# Antibody variants against a ParB-like nuclease family protein

The target is a ParB-like nuclease family protein from Pseudomonadota.

Target sequence: MNLRPQYHLRPSPQGLLAWDVRKLIALAAQQQVQPRWIALSEIAELDQRYWFSEPGDEPTPRAIAEHLKLVEAADTAYPILLDAEGRLMDGMHRAVKRLAQGHTDIWALQLHSTPAPDFVDADPENLPYDD

Starting antibody Fv, numbered sequentially along each chain: VH: QVQLVQSGAEVKKPGASVKVSCKAFGYTFNRYIIHWVRQAPGQGLEWVGWIYFDLGITNYAQKFQGRVTMTRDTSISTAYMELSRLRSDDTAVYYCARSEENSAGLSIWGQGTMVTVSS VL: DIQMTQSPSSVSASVGDRVTIACRASESIRNDLNWYQQRPGKAPQLLIYAASRLHSGVPSRFSGSGSGTDFTLTINSLQPEDFATYYCQQDYTSLYTFGGGTKLEIK

Predicted starting complex, target first:
């Protein structure tokens, strides 16, 4: 079963913002973004509450184990995605894998401009998913 | 389902070049890496290189540096591998294969393309 | 480059047997090892990824173990369709490498 999210979710004063990651990758290609190695220390989200940031989210051992499965399965040949300000939009499991392996850098694509979210005030349970 | 369909068999003379195609069906986006793996008759699998389809970035095995070029055409979901200055020991079945971005391992393989190099 | 060494190069076994195949990396690859099955005349198929994770649809008689440099593929209760060649492959680095293969033949 594929447990990777199709959407990047971000809290805001206007509610939960959502971007379709596939559209973000297509945008990076359209912008002719060149991937580069960045230091893992540049990814502030590695030091923040990321996976368990919503009210009611609990980092139970079972929830952590599901994330560990995704970390172990991640293919780090795929670059992570950063918005224009350097904030992570996709690839946290790949970033965690590189970190756990003892590396200090990771492949990254940084958008030249951050697009408007595809949804504002999103309910993650009601987002449209392609199968 | 995702499928990779490769171009037909090729017969070439030493010194020529060959270009094998690999067309992807079943996906609506270009976020994947295509690997090329070859197998000489009666021999094991040998990794040739990969191309990140979206951006055209490549990585080649040292053995093939300078002789292999991997490209793609995103408008038709097709990757290409071109091998130049062919020798008789380049005779092999050439496979394309891909991983899923969220699962390691080459889970999807093309049917293979036989390239025969003979004088 | 990371070299992958498989042993044995071939093995004869009967239906119902338990078979183990070894793969050794020239340096630590953590758990970034995959196993493939190739039946004669067919493209390879993924069996195991991340050393021990079964790919979707692979029978539970297949299992993988090991980490670091030493890895094992085990087939319990060998079936007629399991007579094939098996390859290990590392994806710890961006320069992927395969083992030399182990041919499993019917006894």
């Amino acid at each position: 079963m594929n447990l990777r999210p199709q959407y990047h979710l971000r809290p805001s004063p206007q509610g939960l913002l959502a971007w379709d990651v596939r559209k973000l990758i297509a945008l990076a290609a359209q912008q002719q973004v060149q991937p580069r190695w960045i230091a893992l220390s540049e990814i502030a989200e590695l030091d923040q509450r990321y996976w368990f940031s919503e009210p009611g989210d609990e980092p139970t051992p079972r929830a952590i184990a599901e994330h560990l499965k995704l970390v172990e399965a991640a293919d780090t040949a795929y670059p992570i995605l950063l918005d224009a300000e350097g904030r992570l939009m996709d690839g946290m499991h790949r970033a965690v894998k590189r970190l756990a392996q003892g590396h200090t850098d990771i492949w990254a694509l940084q958008l030249h401009s951050t697009p408007a979210p595809d949804f504002v005030d999103a309910d993650p349970e009601n987002l449209p998913y392609d199968d | 389902q995702v499928q990779l369909v490769q171009s037909g068999a090729e017969v070439k003379k030493p010194g020529a070049s060959v270009k094998v195609s690999c067309k992807a069906f079943g996906y609506t986006f270009n976020r994947y890496i295509i690997h090329w793996v070859r197998q000489a008759p009666g021999q094991g699998l040998e990794w040739v290189g990969w191309i990140y389809f979206d951006l055209g970035i490549t990585n080649y095995a040292q053995k093939f540096q300078g002789r292999v070029t991997m490209t793609r055409d995103t408008s038709i979901s097709t990757a290409y591998m071109e091998l130049s200055r062919l020798r008789s020991d380049d005779t092999a079945v050439y496979y394309c294969a891909r991983s899923e971005e969220n699962s390691a391992g080459l889970s999807i393989w093309g049917q293979g393309t036989m390239v025969t190099v003979s004088s | 480059d990371i070299q992958m060494t498989q042993s044995p190069s071939s093995v004869s076994a009967s239906v119902g047997d338990r078979v183990t195949i070894a793969c050794r990396a020239s340096e630590s690859i953590r758990n970034d090892l995959n196993w493939y099955q190739q039946r004669p005349g067919k493209a390879p198929q993924l069996l195991i990824y991340a050393a021990s994770r079964l790919h979707s649809g692979v029978p539970s008689r297949f299992s993988g173990s090991g980490s670091g440099t030493d890895f094992t593929l085990t087939i319990n209760s060998l079936q007629p369709e399991d007579f094939a060649t098996y390859y290990c492959q590392q994806d710890y680095t961006s320069l992927y490498t395969f083992g030399g293969g182990t041919k499993l033949e019917i006894k």

All structures and binding outcomes here are computed, not measured.

1. What does heavy N102D do to binding? It enhances predicted binding, and this design becomes the parent sequence. Heavy Asn102 rests against target Arg4. The similarly sized aspartate keeps that contact and adds a salt bridge, which probably explains the gain.

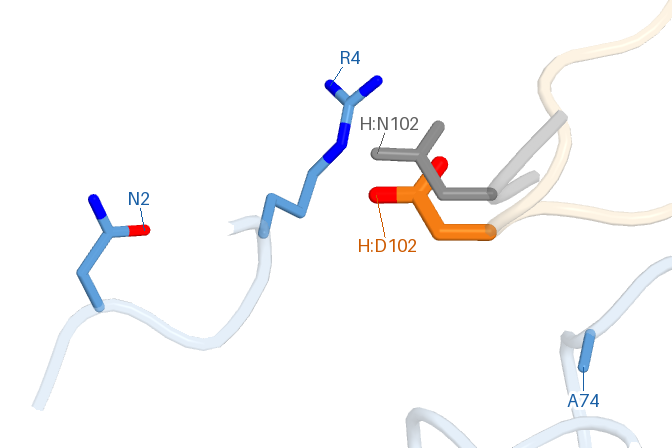
Heavy N102D beside target Asn2, Arg4 and Ala74, with the old side chain gray, the new one orange and target residues blue. In every panel, a dashed line is a polar contact in that particular model; the text counts only contacts that most of the models share.

2. Does heavy F29R + R31Y + S99L with light D32Y cost any binding? Yes, predicted binding falls sharply. The design cannot be placed reliably on the target, so its contacts are unknown. It removes the charges behind salt bridges from heavy Arg31 to target Asp90 and light Asp32 to target Lys97, but no single swap can be blamed.

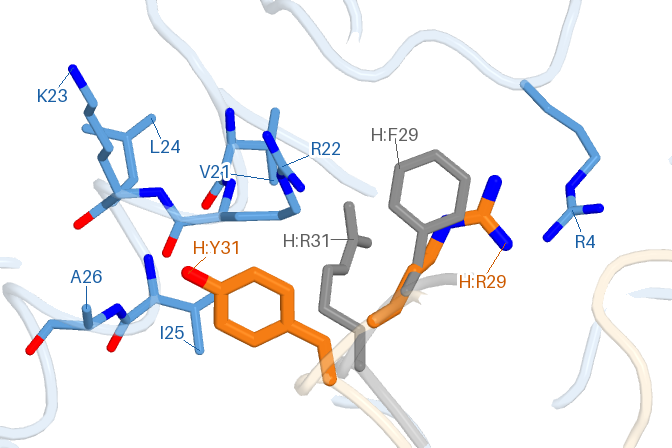
Heavy R31Y + F29R laid onto the parent's pose, near target Arg4, Val21, Arg22 and Ile25.

3. Does binding drop with heavy Y32F? No, it is predicted to hold steady, and the parent sequence stays. Tyrosine and phenylalanine both only graze target Tyr78, so the hydroxyl that distinguishes them seems to contribute little.

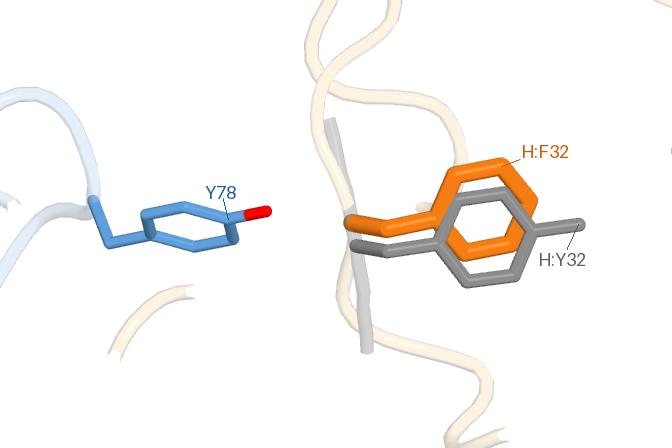
Heavy Y32F beside target Tyr78.

4. Will heavy Y32A + L55D with light S94A + Y96A engage the target more strongly? No, far less strongly in the prediction, which yields no trustworthy arrangement of the complex. In the parent sequence, heavy Leu55 lies against target Ala29 and Leu109, and light Tyr96 hydrogen-bonds to target Asp75. Putting a charge on that nonpolar patch and removing that bond could both hurt.

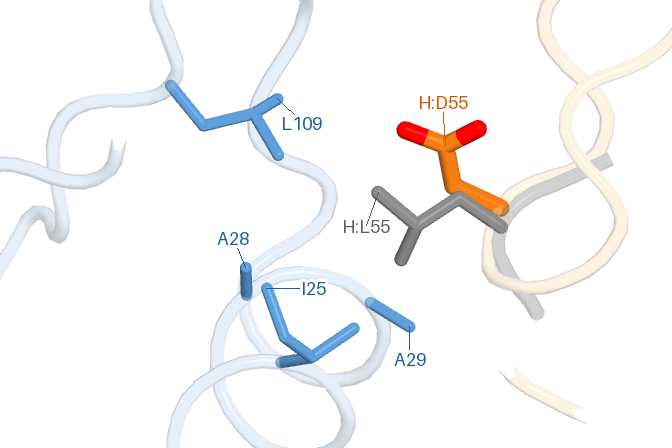
Heavy L55D laid onto the parent's pose, near target Ile25, Ala28, Ala29 and Leu109.

5. Is heavy R31Y + D102G with light R30N + S94L an improvement? Yes, a large predicted improvement, and all four swaps carry forward. Replacing heavy Arg31 gives up a salt bridge to target Asp90 but removes a positive charge near target Arg94. The new tyrosine fits against target Arg4, Val21, Arg22 and Ile25, with a backbone hydrogen bond to that Arg4. Heavy Gly102 trades the salt bridge to target Arg4 for a backbone bond to target Asp75. Light Leu94 reaches target Trp37, Ala77 and Trp107, where serine had no lasting contact, and light Asn30 stays against target Gln101. Better nonpolar packing and less repulsion plausibly outweigh the lost polar contacts, though the credit belongs to the group.

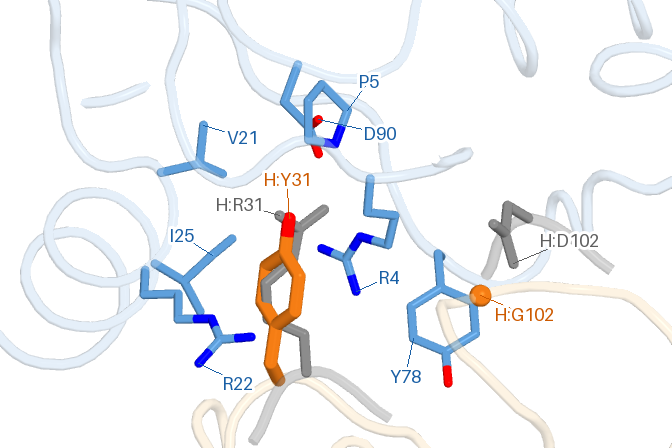
Heavy R31Y + D102G with target Arg4, Val21, Arg22, Ile25, Tyr78 and Asp90.

6. What is the consequence of light Y96R? Predicted binding is enhanced, and the swap joins the parent sequence. Light Tyr96 offers target Asp75 a hydrogen bond, whereas arginine forms a salt bridge. Pairing the carboxylate with a positive charge is the likely benefit.

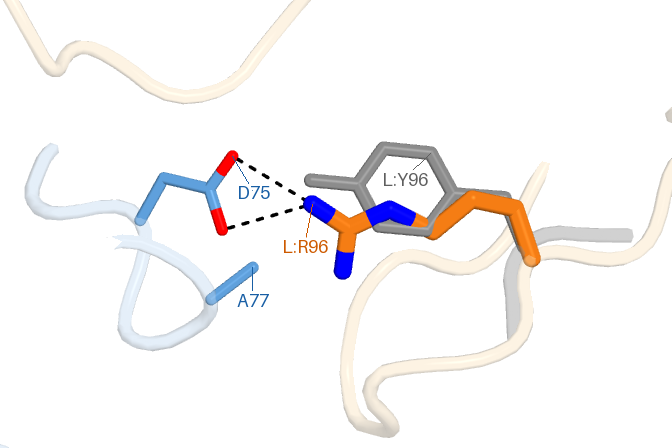
Light Y96R beside target Asp75 and Ala77.

7. Does heavy N30W cost us anything? No, modelled binding holds, and the parent sequence is unchanged. Heavy Asn30 has no consistent partner, while tryptophan spreads over target Pro5, Gln6, Val21 and Arg22. The contacts do not explain why this extra packing brings no gain.

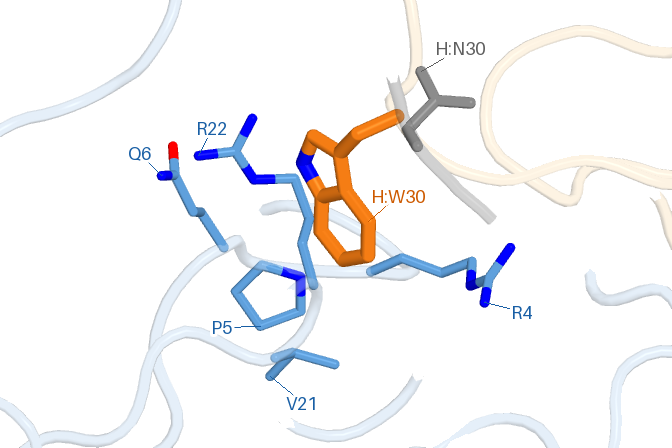
Heavy N30W with target Arg4, Pro5, Gln6, Val21 and Arg22.

8. Does binding fall with heavy Y31I? No, it holds steady in the prediction, and the parent sequence keeps tyrosine. Isoleucine loses the packing against target Arg4 and Val21 but retains the backbone bond to that Arg4 and contact with target Arg22 and Ile25. An aromatic ring appears optional here.

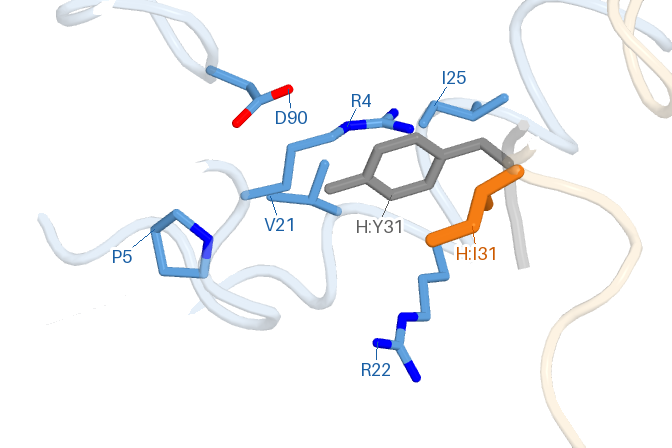
Heavy Y31I with target Arg4, Val21, Arg22 and Ile25.

9. Will heavy Y31I + I33V with light N30G + L94S grip the target more strongly? No, it is expected to bind far less strongly. Heavy Val33 still meets target Tyr78 but loses isoleucine's backbone bond to it and contact with target Ala77. Light Ser94 gives up leucine's hold on target Trp37 and Trp107, while heavy Ile31 and light Gly30 make no stable contact. Since heavy Y31I is tolerated alone, the damage probably comes from the other swaps or the combination.

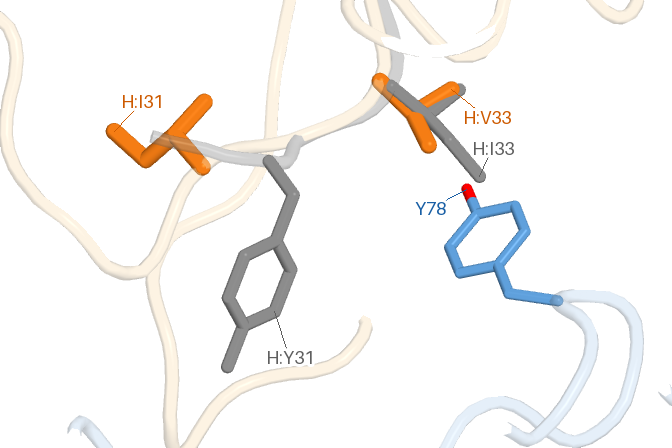
Heavy Y31I + I33V near target Tyr78, with the parent laid onto the new pose.

10. Does heavy N30D + Y32W + D54F with light R96S improve binding? No, it is a predicted regression. Heavy Phe54 adds target Ala26 to aspartate's contact with target Ile25, while heavy Asp30 and Trp32 engage little or nothing. Light Ser96 loses the salt bridge to target Asp75, and heavy Gly102's bond to the same residue disappears. Those losses are a plausible cause, though no swap is isolated.

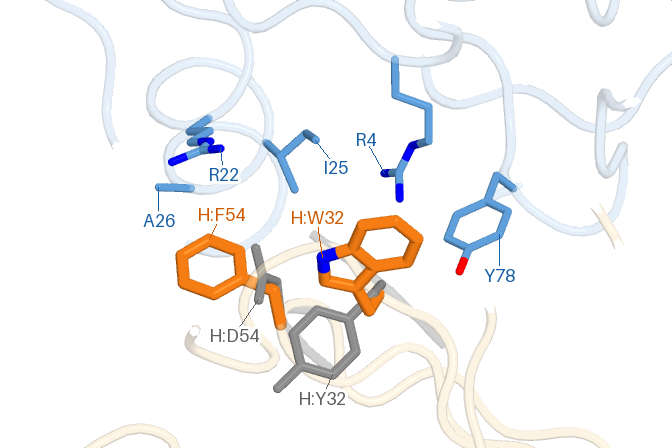
Heavy D54F + Y32W with target Arg4, Arg22, Ile25, Ala26 and Tyr78.

11. How does heavy Y52V affect binding? It reduces predicted binding. Heavy Tyr52 hydrogen-bonds to target Arg4 and lies against target Tyr78 and Pro79, and of these valine keeps only the Tyr78 contact. Heavy Ile33 also loses its backbone bond to target Tyr78, suggesting that the branched side chain disturbs the local fit.

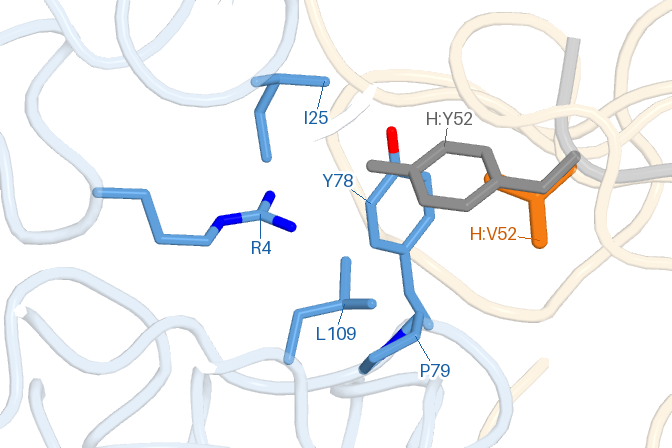
Heavy Y52V with target Arg4, Tyr78 and Pro79.

12. Is there a binding cost to heavy Y52N? No, predicted binding holds, though the swap is not kept. Asparagine merely brushes target Pro79, so losing tyrosine's contacts cannot by itself explain the valine result. Heavy Ile33's backbone bond to target Tyr78 survives here, which may be the difference.

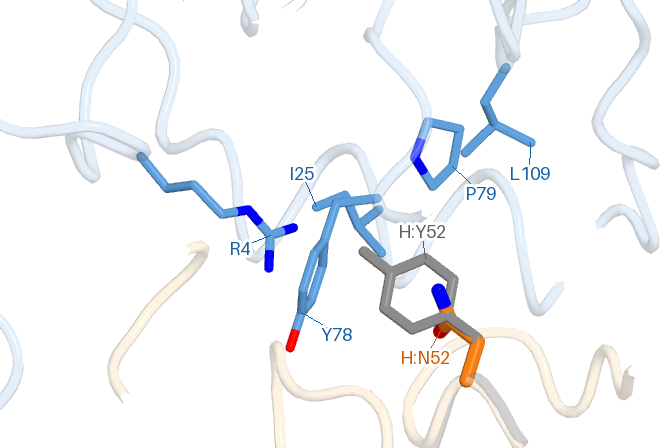
Heavy Y52N with target Arg4, Tyr78 and Pro79.

13. Does heavy A104I make binding drop? No, computed binding stays level, and the parent sequence keeps alanine. Both residues bond backbone to backbone with target Ala73, an interaction that needs no particular side chain. Isoleucine adds packing against target Ala73 and Asp75 without evident benefit.

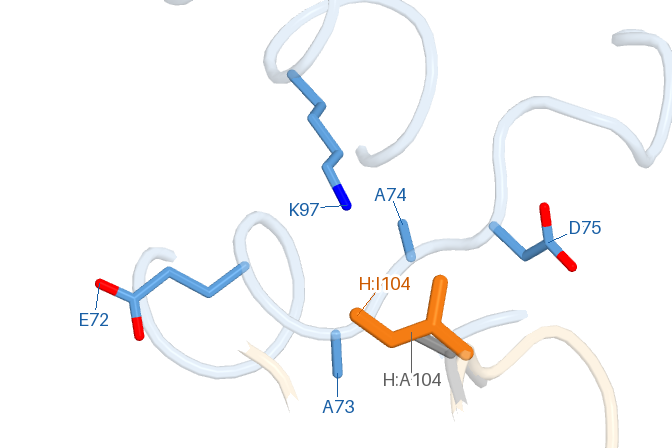
Heavy A104I with target Glu72, Ala73, Ala74, Asp75 and Lys97.

14. Will heavy W50Y + I57L + S103E with light R96Q bind more strongly? No, less strongly, according to the prediction. Heavy Tyr50 loosens tryptophan's contact with target Ala77, heavy Leu57 stays on target Pro35, and heavy Glu103 settles against target Leu3. Light Gln96 loses the salt bridge to target Asp75. That echoes design 10, although the heavy swaps may share the blame.

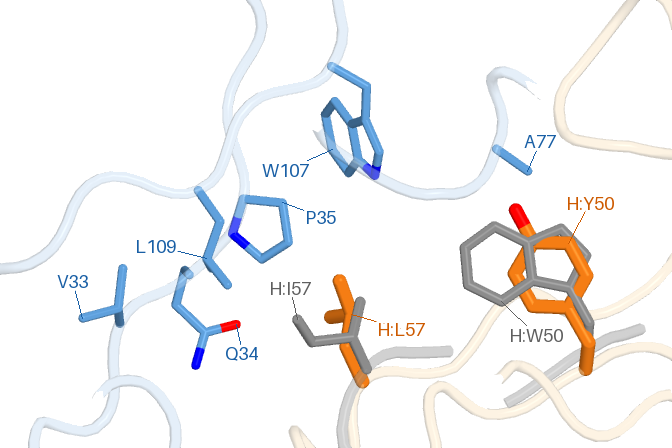
Heavy I57L + W50Y with target Pro35, Ala77, Trp107 and Leu109.

15. Is heavy L55T an improvement? No, predicted binding is neither better nor worse, and the parent sequence stands. Heavy Leu55 sits against target Ala28, Ala29 and Leu109, a patch that threonine only skims. New contacts elsewhere, including a salt bridge from heavy Glu101 to target Arg22, may compensate.

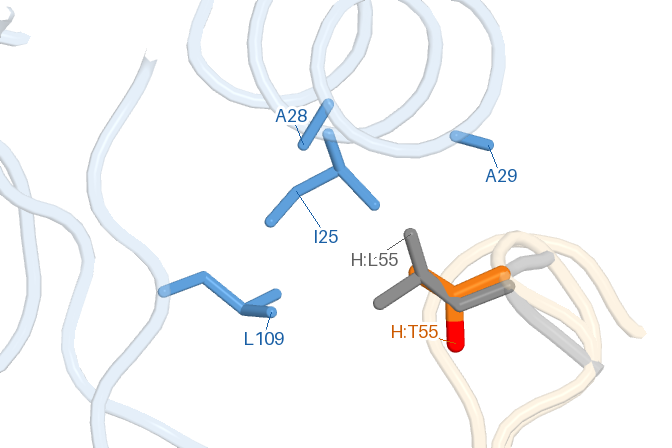
Heavy L55T with target Ile25, Ala28, Ala29 and Leu109.

The best overall is design 6, predicted to bind far better than the start. It differs from the start by heavy R31Y + N102G and light R30N + S94L + Y96R.

Final sequence: VH: QVQLVQSGAEVKKPGASVKVSCKAFGYTFNYYIIHWVRQAPGQGLEWVGWIYFDLGITNYAQKFQGRVTMTRDTSISTAYMELSRLRSDDTAVYYCARSEEGSAGLSIWGQGTMVTVSS VL: DIQMTQSPSSVSASVGDRVTIACRASESINNDLNWYQQRPGKAPQLLIYAASRLHSGVPSRFSGSGSGTDFTLTINSLQPEDFATYYCQQDYTLLRTFGGGTKLEIK

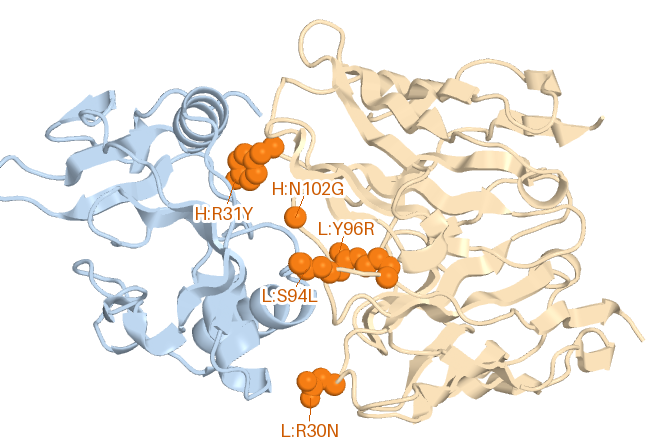
The final complex, with the target pale blue, the binder pale orange and side chains that differ from the start as orange spheres.

What does this target want from a binder? The predictions favor a positive charge at light 96, facing target Asp75, a preference backed by a single swap. They also favor an uncharged, hydrophobic side chain at heavy 31 against target Arg22 and Ile25, leucine at light 94 against target Trp37 and Trp107, glycine at heavy 102 and asparagine at light 30. Those four are supported as a group.

The modelled interface also rests on heavy Ile33 against target Ala77 and Tyr78, and on charge pairs from light Asp32 to target Lys97 and light Arg53 to target Glu72. There is room for tryptophan at heavy 30, phenylalanine at heavy 32, asparagine at heavy 52, threonine at heavy 55 or isoleucine at heavy 104, each with no clear predicted gain.

The predictions argue against valine at heavy 52. More tentatively, since these changes come only in combinations, they disfavor shrinking heavy Ile33 or light Leu94, replacing light Arg96 or Asp32 with a neutral residue, and putting aspartate on the nonpolar patch facing heavy 55.